# Reading a minibinder interface with elongation factor P

The target was bacterial elongation factor P.

Target sequence: MISTNEFRNGWVIEVDGELASIVSFQHVKPGKGGAFVRTKLRFLASGATVDRTFRAGEKFPRATTESKTMQFIYQDGDDLMLMDKETYEQIAVPSSAVENIDLLAPNTDVQVLFIRGEPFSVELPTFVELLVVRTDPGVKGDTVSNVTKPAELETGATVNVPLFVNEGDRLKIDTRTREYSTRV

Starting minibinder: SDVELRRALIRRVRRLYREQAELMKELIRVAKRAGNDSPEAKELKREIKEVQEAQDEAIREIEEVFRRLLQ

Folding the sequences together gives this model.
């Protein structure tokens, strides 16, 4: 239990049975009436940001959080199987919690947010490096930069690449946009 | 040819990824049955590490073949 006097940005509290992170807060002591705390909350399940006003000293359960780097190893049905690189402890995370999972090669590091000891979310790295396993032969010296071709990556994903890209190239891919960045 | 060599190396990498997944599945079973620090679990952890090292080596070899083709 923590009170409004203990609020810090980024802390996760339980409000009306729901988890919310404290985005910001302001203590207010009006000339009349009791002190209160204007709080901006982000509710974790919905992603909604909501302004709430609490009485000064009001108490809430705090949810402990931990961020941890883990390796993706394989997908088992609807689960992504992740492994701690040092202890080899394993967790399963629903694949629905992760966008662009077809860009995720085995052994890729991901950031896992735990809330109350349970995996809550997975963040992919901004860029991944992936091998091209199939594409049309490259065109040496091609200067037509806006012309692209499909390339199948080691993960099974298809992305558009410049015409000079060859089978066996290792590409840096933006995991947010799915766009080719450079050859490695 | 270098094209055939690259394709063979890519197939080897894919096979090594599958091997790692199978070893992890076995590690999960063994850890539940005998504990994560059992001798059997420790052997599987060592095998996973060896497979990961083989993957890294195969990937480096693909990159070296690519560099030769650019010259």
């Amino acid at each position: 239990m923590i009170s409004t006097n203990e609020f810090r940005n980024g802390w996760v509290i339980e409000v009306d049975g729901e988890l919310a992170s404290i985005v910001s807060f302001q203590h207010v002591k009006p000339g009349k009436g009791g002190a209160f705390v204007r709080t901006k909350l982000r509710f974790l399940a919905s992603g909604a940001t909501v302004d709430r006003t609490f009485r000064a000293g009001e108490k809430f359960p705090r949810a402990t959080t931990e961020s941890k780097t883990m390796q993706f190893i394989y997908q088992d049905g609807d689960d992504l199987m992740l492994m701690d690189k040092e202890t080899y402890e394993q967790i399963a995370v629903p694949s629905s919690a992760v966008e662009n999972i077809d860009l995720l090669a085995p052994n890729t590091d991901v950031q896992v947010l735990f809330i109350r000891g349970e995996p809550f979310s997975v963040e992919l790295p901004t860029f991944v490096e992936l091998l091209v396993v199939r594409t049309d032969p490259g065109v040496k010296g091609d200067t037509v930069s806006n012309v692209t071709k499909p390339a199948e990556l080691e993960t099974g994903a298809t992305v558009n690449v410049p015409l000079f890209v060859n089978e066996g190239d290792r590409l840096k891919i933006d995991t947010r946009t799915r766009e080719y960045s450079t050859r490695v | 040819s270098d094209v055939e060599l690259r394709r063979a190396l890519i197939r080897r990498v894919r096979r090594l990824y599958r091997e790692q997944a199978e070893l992890m599945k076995e590690l999960i079973r063994v850890a539940k049955r005998a504990g994560n620090d059992s001798p059997e679990a420790k052997e599987l952890k060592r095998e996973i590490k060896e497979v990961q090292e083989a993957q890294d080596e195969a990937i480096r070899e693909i990159e070296e073949v690519f560099r030769r083709l650019l010259q």

Every structure and outcome described here was computed rather than measured.

## M24Y

Binder M24, on helix 1, lay against target I73, Y74, M81, M83 and Q90. The M24Y mutant was built from the starting design, which served as the first reference, and was predicted to bind neither more strongly nor more weakly.

The tyrosine kept target I73, Y74 and M83 but left M81 and Q90, while binder R7 and Q20 lost some packing. This largely hydrophobic patch apparently accepted a ring without rewarding it. The reference was unchanged.

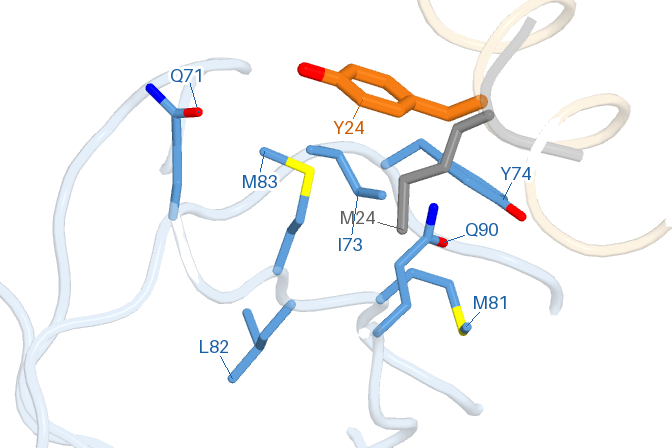
M24Y beside target I73, Y74 and M83, with the old side chain gray, the new one orange and target residues blue. Throughout, dashed lines are the polar contacts of just the one model drawn; a bond that most other predictions lack is treated as absent in the text.

## Q55H

This edit put histidine in place of binder Q55, a helix 2 residue hydrogen-bonded to target N107. The predicted outcome was a loss of affinity.

The mutant could not be placed reliably on the target, so no new contacts explain the result. Perhaps a rigid ring could not reproduce the reach of the glutamine amide. Q55 stayed.

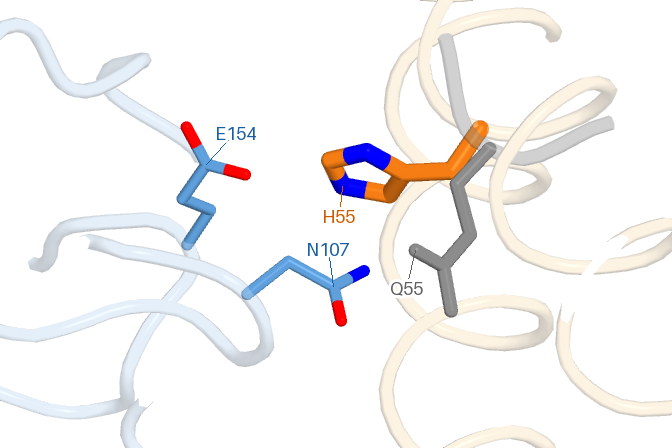
Q55H with target N107 and E154.

## I48H

Binder I48, on helix 2, rested against target Y88. For I48H, the computed call was worse.

Again the modelled placement was too uncertain to read. A polar histidine may suit the face of an aromatic ring less well than isoleucine did here, but that is only an inference from chemistry. The edit was dropped.

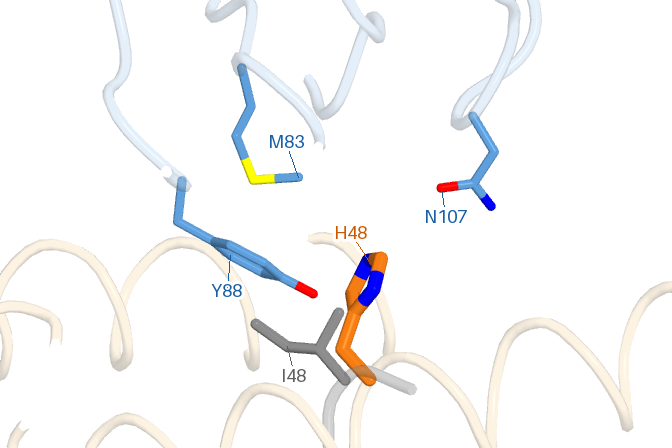
I48H with target M83, Y88 and N107.

## M24V

Binder M24, in its patch of target I73, Y74, M81, M83 and Q90, was next changed to valine. Predicted binding after M24V was stronger, and this mutant became the reference.

Valine touched only target I73 and Y74, but binder L27 now met target Y88, and binder E63 packed against target R170. A compact side chain may have let the helices settle in a way that methionine and tyrosine did not. An edit's effects can reach well beyond its own contacts.

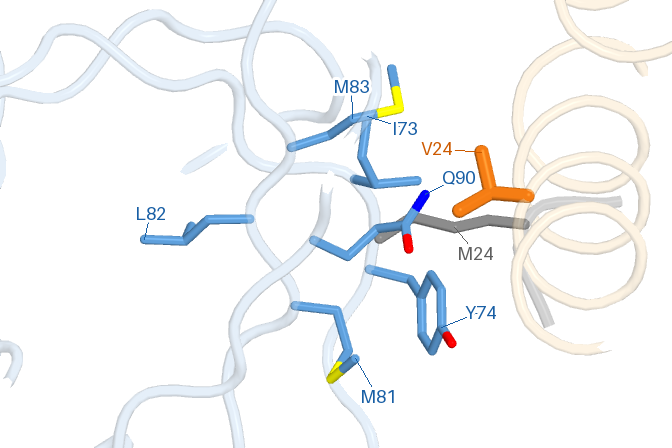
M24V among target I73, Y74, M81 and M83.

## L70R

Near the end of helix 2, binder L70 only grazed target R183. The complex with the L70R mutant was predicted to hold about as tightly as the reference.

The arginine formed a salt bridge with target D169 but also lay against the positively charged target R183, so attraction and repulsion may have cancelled. Binder F66 gained target G168, while binder L27 lost target Y88. Leucine was retained.

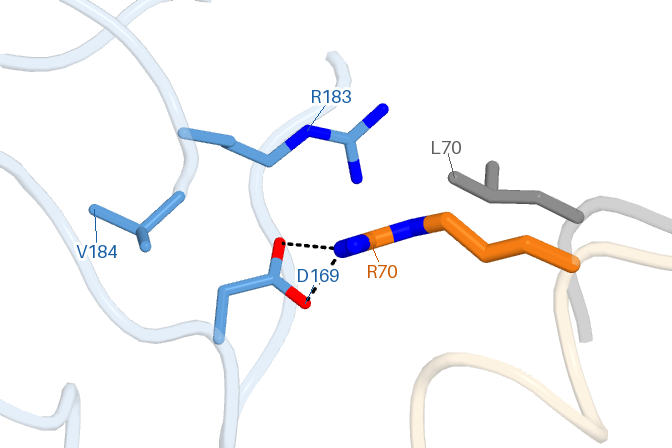
L70R near target D169, R183 and V184.

## R7N

Binder R7, early in helix 1, leaned on target E167 and formed a salt bridge with it. The modelled interface after R7N was plausibly as stable as before.

Asparagine made no lasting contact with the target, and small packing changes elsewhere ran in both directions. The salt bridge seemingly contributed little, as is common when water competes for the charges. The reference kept R7.

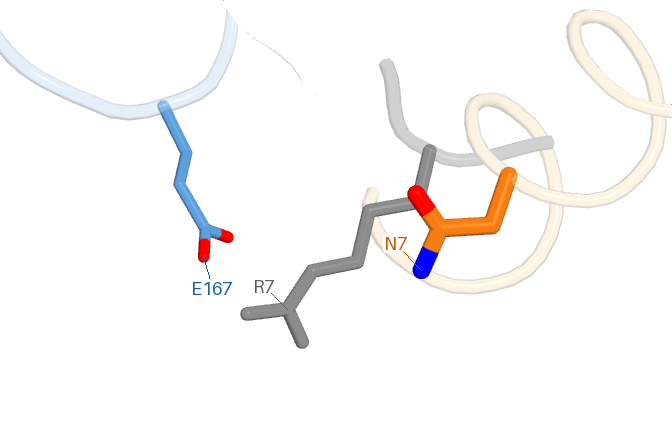
R7N beside target E167.

## A31Q

Binder A31, on helix 1, had no consistent contact with the target. The A31Q mutant was built from the reference and was predicted to be the stronger binder by far. It became the reference, carrying M24V with it.

Glutamine hydrogen-bonded to the backbone of target Y88 and to target Q90, probably because its amide reached polar groups that alanine could not. Binder V24 also gained target M83, although binder R14 and I48 lost their packing on target V133 and Y88, respectively.

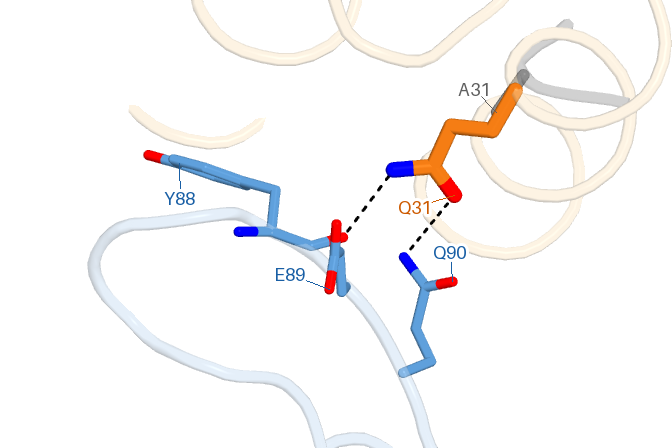
A31Q with target Y88, E89 and Q90.

## A21I

Binder A21, on helix 1, sat against target Y74 and was replaced by isoleucine. The prediction was essentially no change in affinity.

Isoleucine touched the same ring. Binder I10, R14 and Y17 gained packing, but binder V24 lost target Y74, suggesting that the added bulk mostly redistributed contacts. The edit was not carried forward.

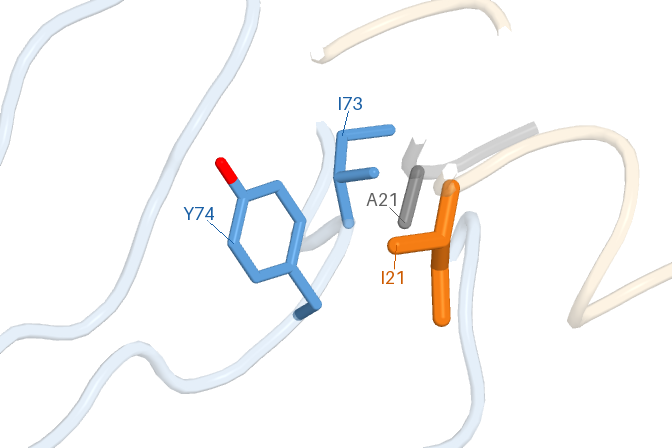
A21I beside target I73 and Y74.

## Q20S

On helix 1, binder Q20 packed against target I73 and hydrogen-bonded to target N107. For Q20S, the computed verdict was worse.

Serine scarcely reached either partner, and binder V24 lost target Y74. Although still polar, serine was probably too short to span the gap. Q20 stayed.

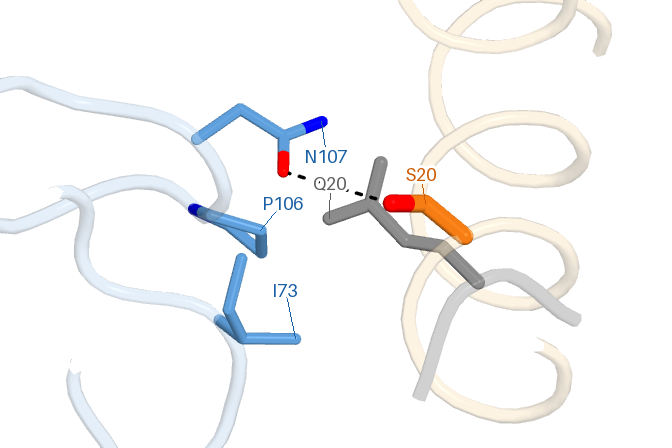
Q20S with target I73, P106 and N107.

## F66I

Binder F66, late in helix 2, lay against target D169. Predicted binding after F66I was far weaker.

Isoleucine only brushed target V184, and the binder shifted on the target. Some new contacts formed, but binder R6 and R7 lost their polar links to target E167, and binder R14 lost its hydrogen bond to the backbone of target E154. The aromatic ring may have helped seat this whole end of the binder. It was kept.

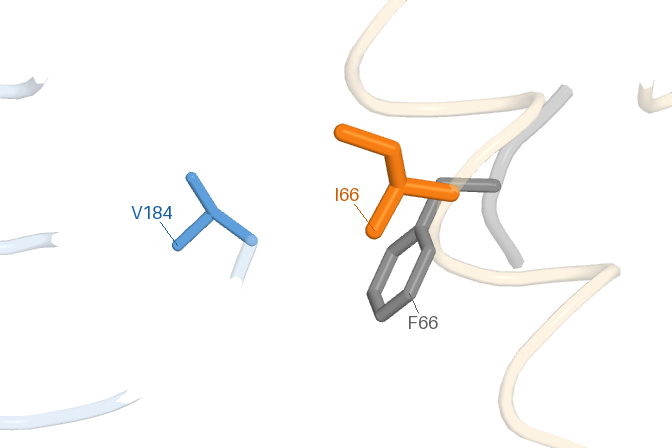
F66I near target V184, with the old binder laid onto the new pose.

## K45L

Binder K45, on helix 2, rested on target Y88. The complex with the K45L mutant was expected to hold far less tightly than the reference.

Leucine still touched target Y88, and binder K49 gained contacts there. However, binder L27 left that ring, and binder loop residue N36 lost its hydrogen bond to the backbone of target T87. This rearrangement may have been costly, though the contacts do not fully explain so large a drop. K45 remained.

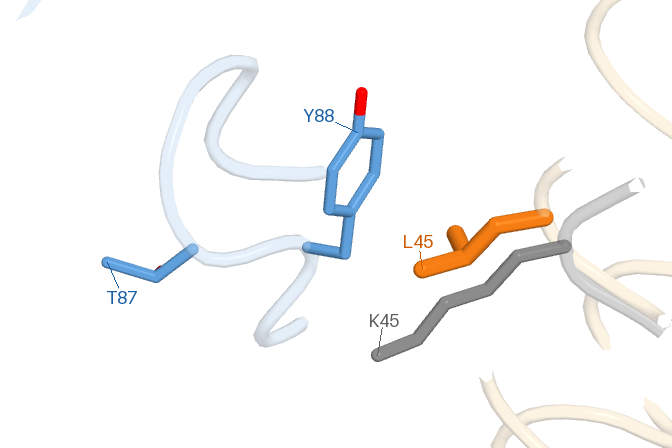
K45L beside target T87 and Y88.

## Q31W

Binder Q31 hydrogen-bonded to target Q90 and the backbone of target Y88. The modelled interface after Q31W appeared far less stable.

Tryptophan packed against target Y88 and E89 but made neither bond. Binder R6 and N36 also lost hydrogen bonds to the target backbone, and binder V24 lost target Y74. Since glutamine outperformed both alanine and tryptophan, a well-placed amide probably mattered more than filling space. The edit was discarded.

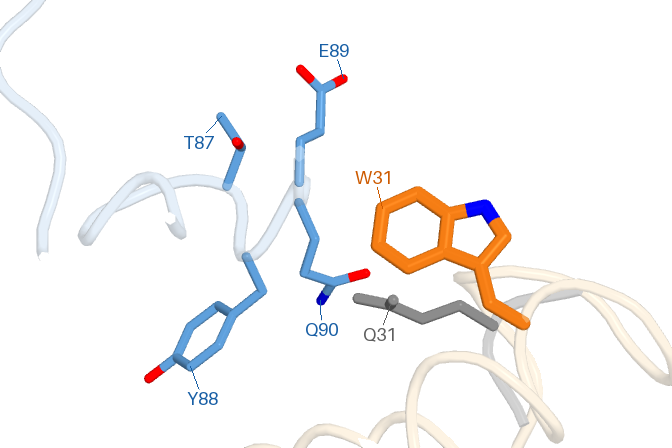
Q31W with target T87, Y88, E89 and Q90.

## R7Y

Binder R7 still formed its salt bridge with target E167. The R7Y mutant, built from the reference, was predicted to be about equally strong.

Tyrosine hydrogen-bonded to target E167, and binder I48 regained target Y88. Together with R7N, this suggested a tolerant position that did not need a positive charge. The reference stood.

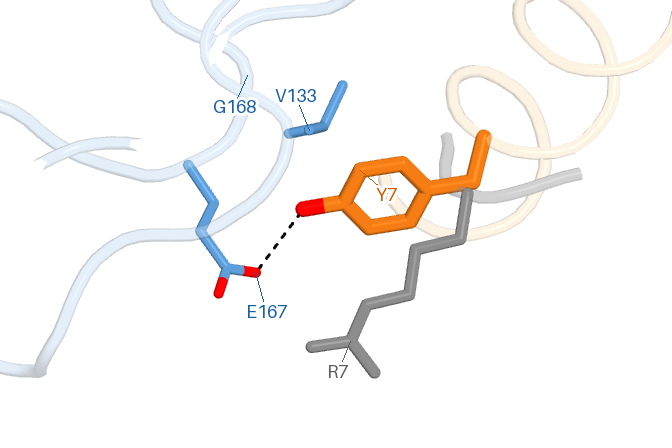
R7Y near target V133, E167 and G168.

## Y17F

Binder Y17, on helix 1, lay against target P106 and hydrogen-bonded to target E154. Y17F removed just its hydroxyl. The predicted outcome was lower affinity.

The ring still met target P106, but its bond to E154 vanished, as did the bond from binder R14 to that residue's backbone. The hydroxyl therefore seemed to provide a useful link, and Y17 was retained.

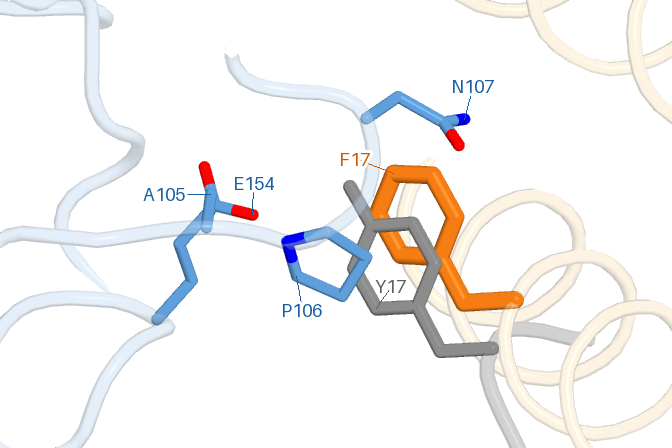
Y17F with target P106, N107 and E154.

## R14L

Binder R14, on helix 1, packed against target E154 and hydrogen-bonded to its backbone. For R14L, the computed call was better, and the edit joined M24V and A31Q in the reference.

Leucine hardly touched target E154, yet binder Y17 now packed against it, and binder I59 and I62 gained target R170 and G168, respectively. Removing the long, charged side chain may have let other residues fit more closely, outweighing the lost bond.

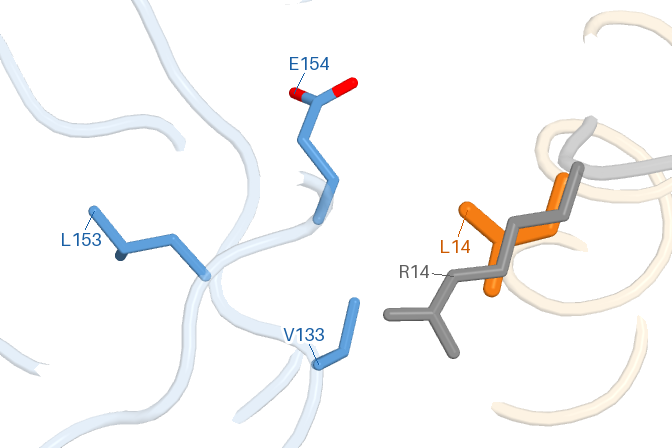
R14L near target V133, L153 and E154.

## L70R alongside R14L, M24V and A31Q

In this reference, binder L70 had no persistent target contact. Predicted binding after L70R was about the same.

This time arginine found no steady partner either, although binder Q52 gained a hydrogen bond to target Q71. The position probably lay too near the edge of the interface to matter much, and the edit was left out.

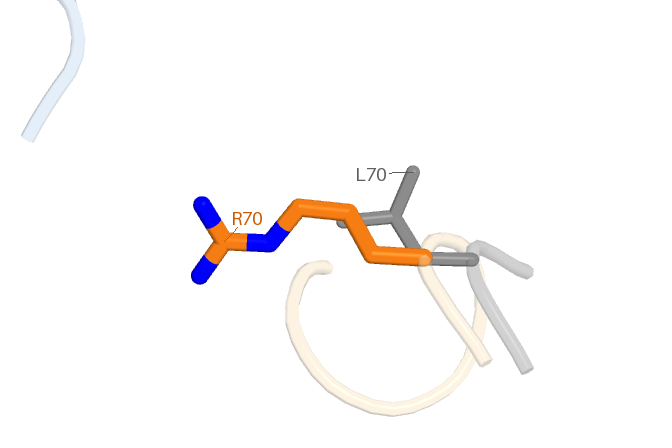
L70R, with no target residue close enough to be drawn.

## The resulting design

The best design combined R14L, M24V and A31Q. It was predicted to bind far better than the start, with a confidently modelled interface.

Final sequence: SDVELRRALIRRVLRLYREQAELVKELIRVQKRAGNDSPEAKELKREIKEVQEAQDEAIREIEEVFRRLLQ

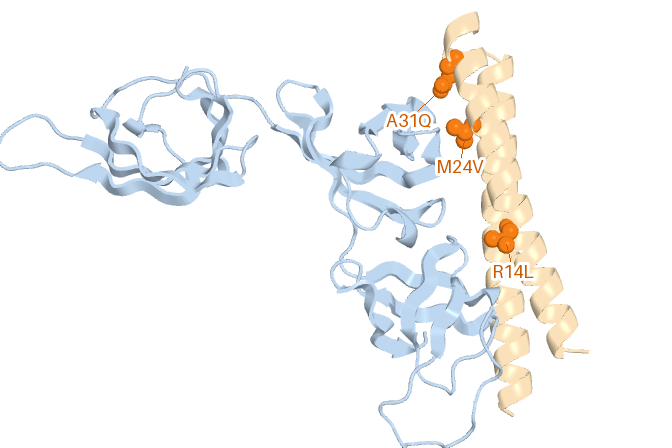
The whole final complex, with the target pale blue, the binder pale orange and side chains that differ from the start as orange spheres.

## What this target wants from a binder

The predictions favored polar side chains with the reach to meet specific partners. Binder Q31, bonded to target Q90 and the Y88 backbone, gave the largest gain. They also favored binder Y17 with its hydroxyl on target E154, and glutamines at binder positions 20 and 55 facing target N107.

For packing, they favored compact V24 against target I73, Y74 and M83, aromatic F66 against target D169, and K45 and I48 beside target Y88. The evidence at binder positions 48 and 55 came from mutants whose placement was uncertain. At binder position 14, leucine was preferred to arginine despite making little contact.

The edits tried at binder positions 7, 21 and 70 made little predicted difference. The binder changes to avoid were serine at 20, phenylalanine at 17, histidine at 48 or 55 and, above all, tryptophan at 31, leucine at 45 and isoleucine at 66.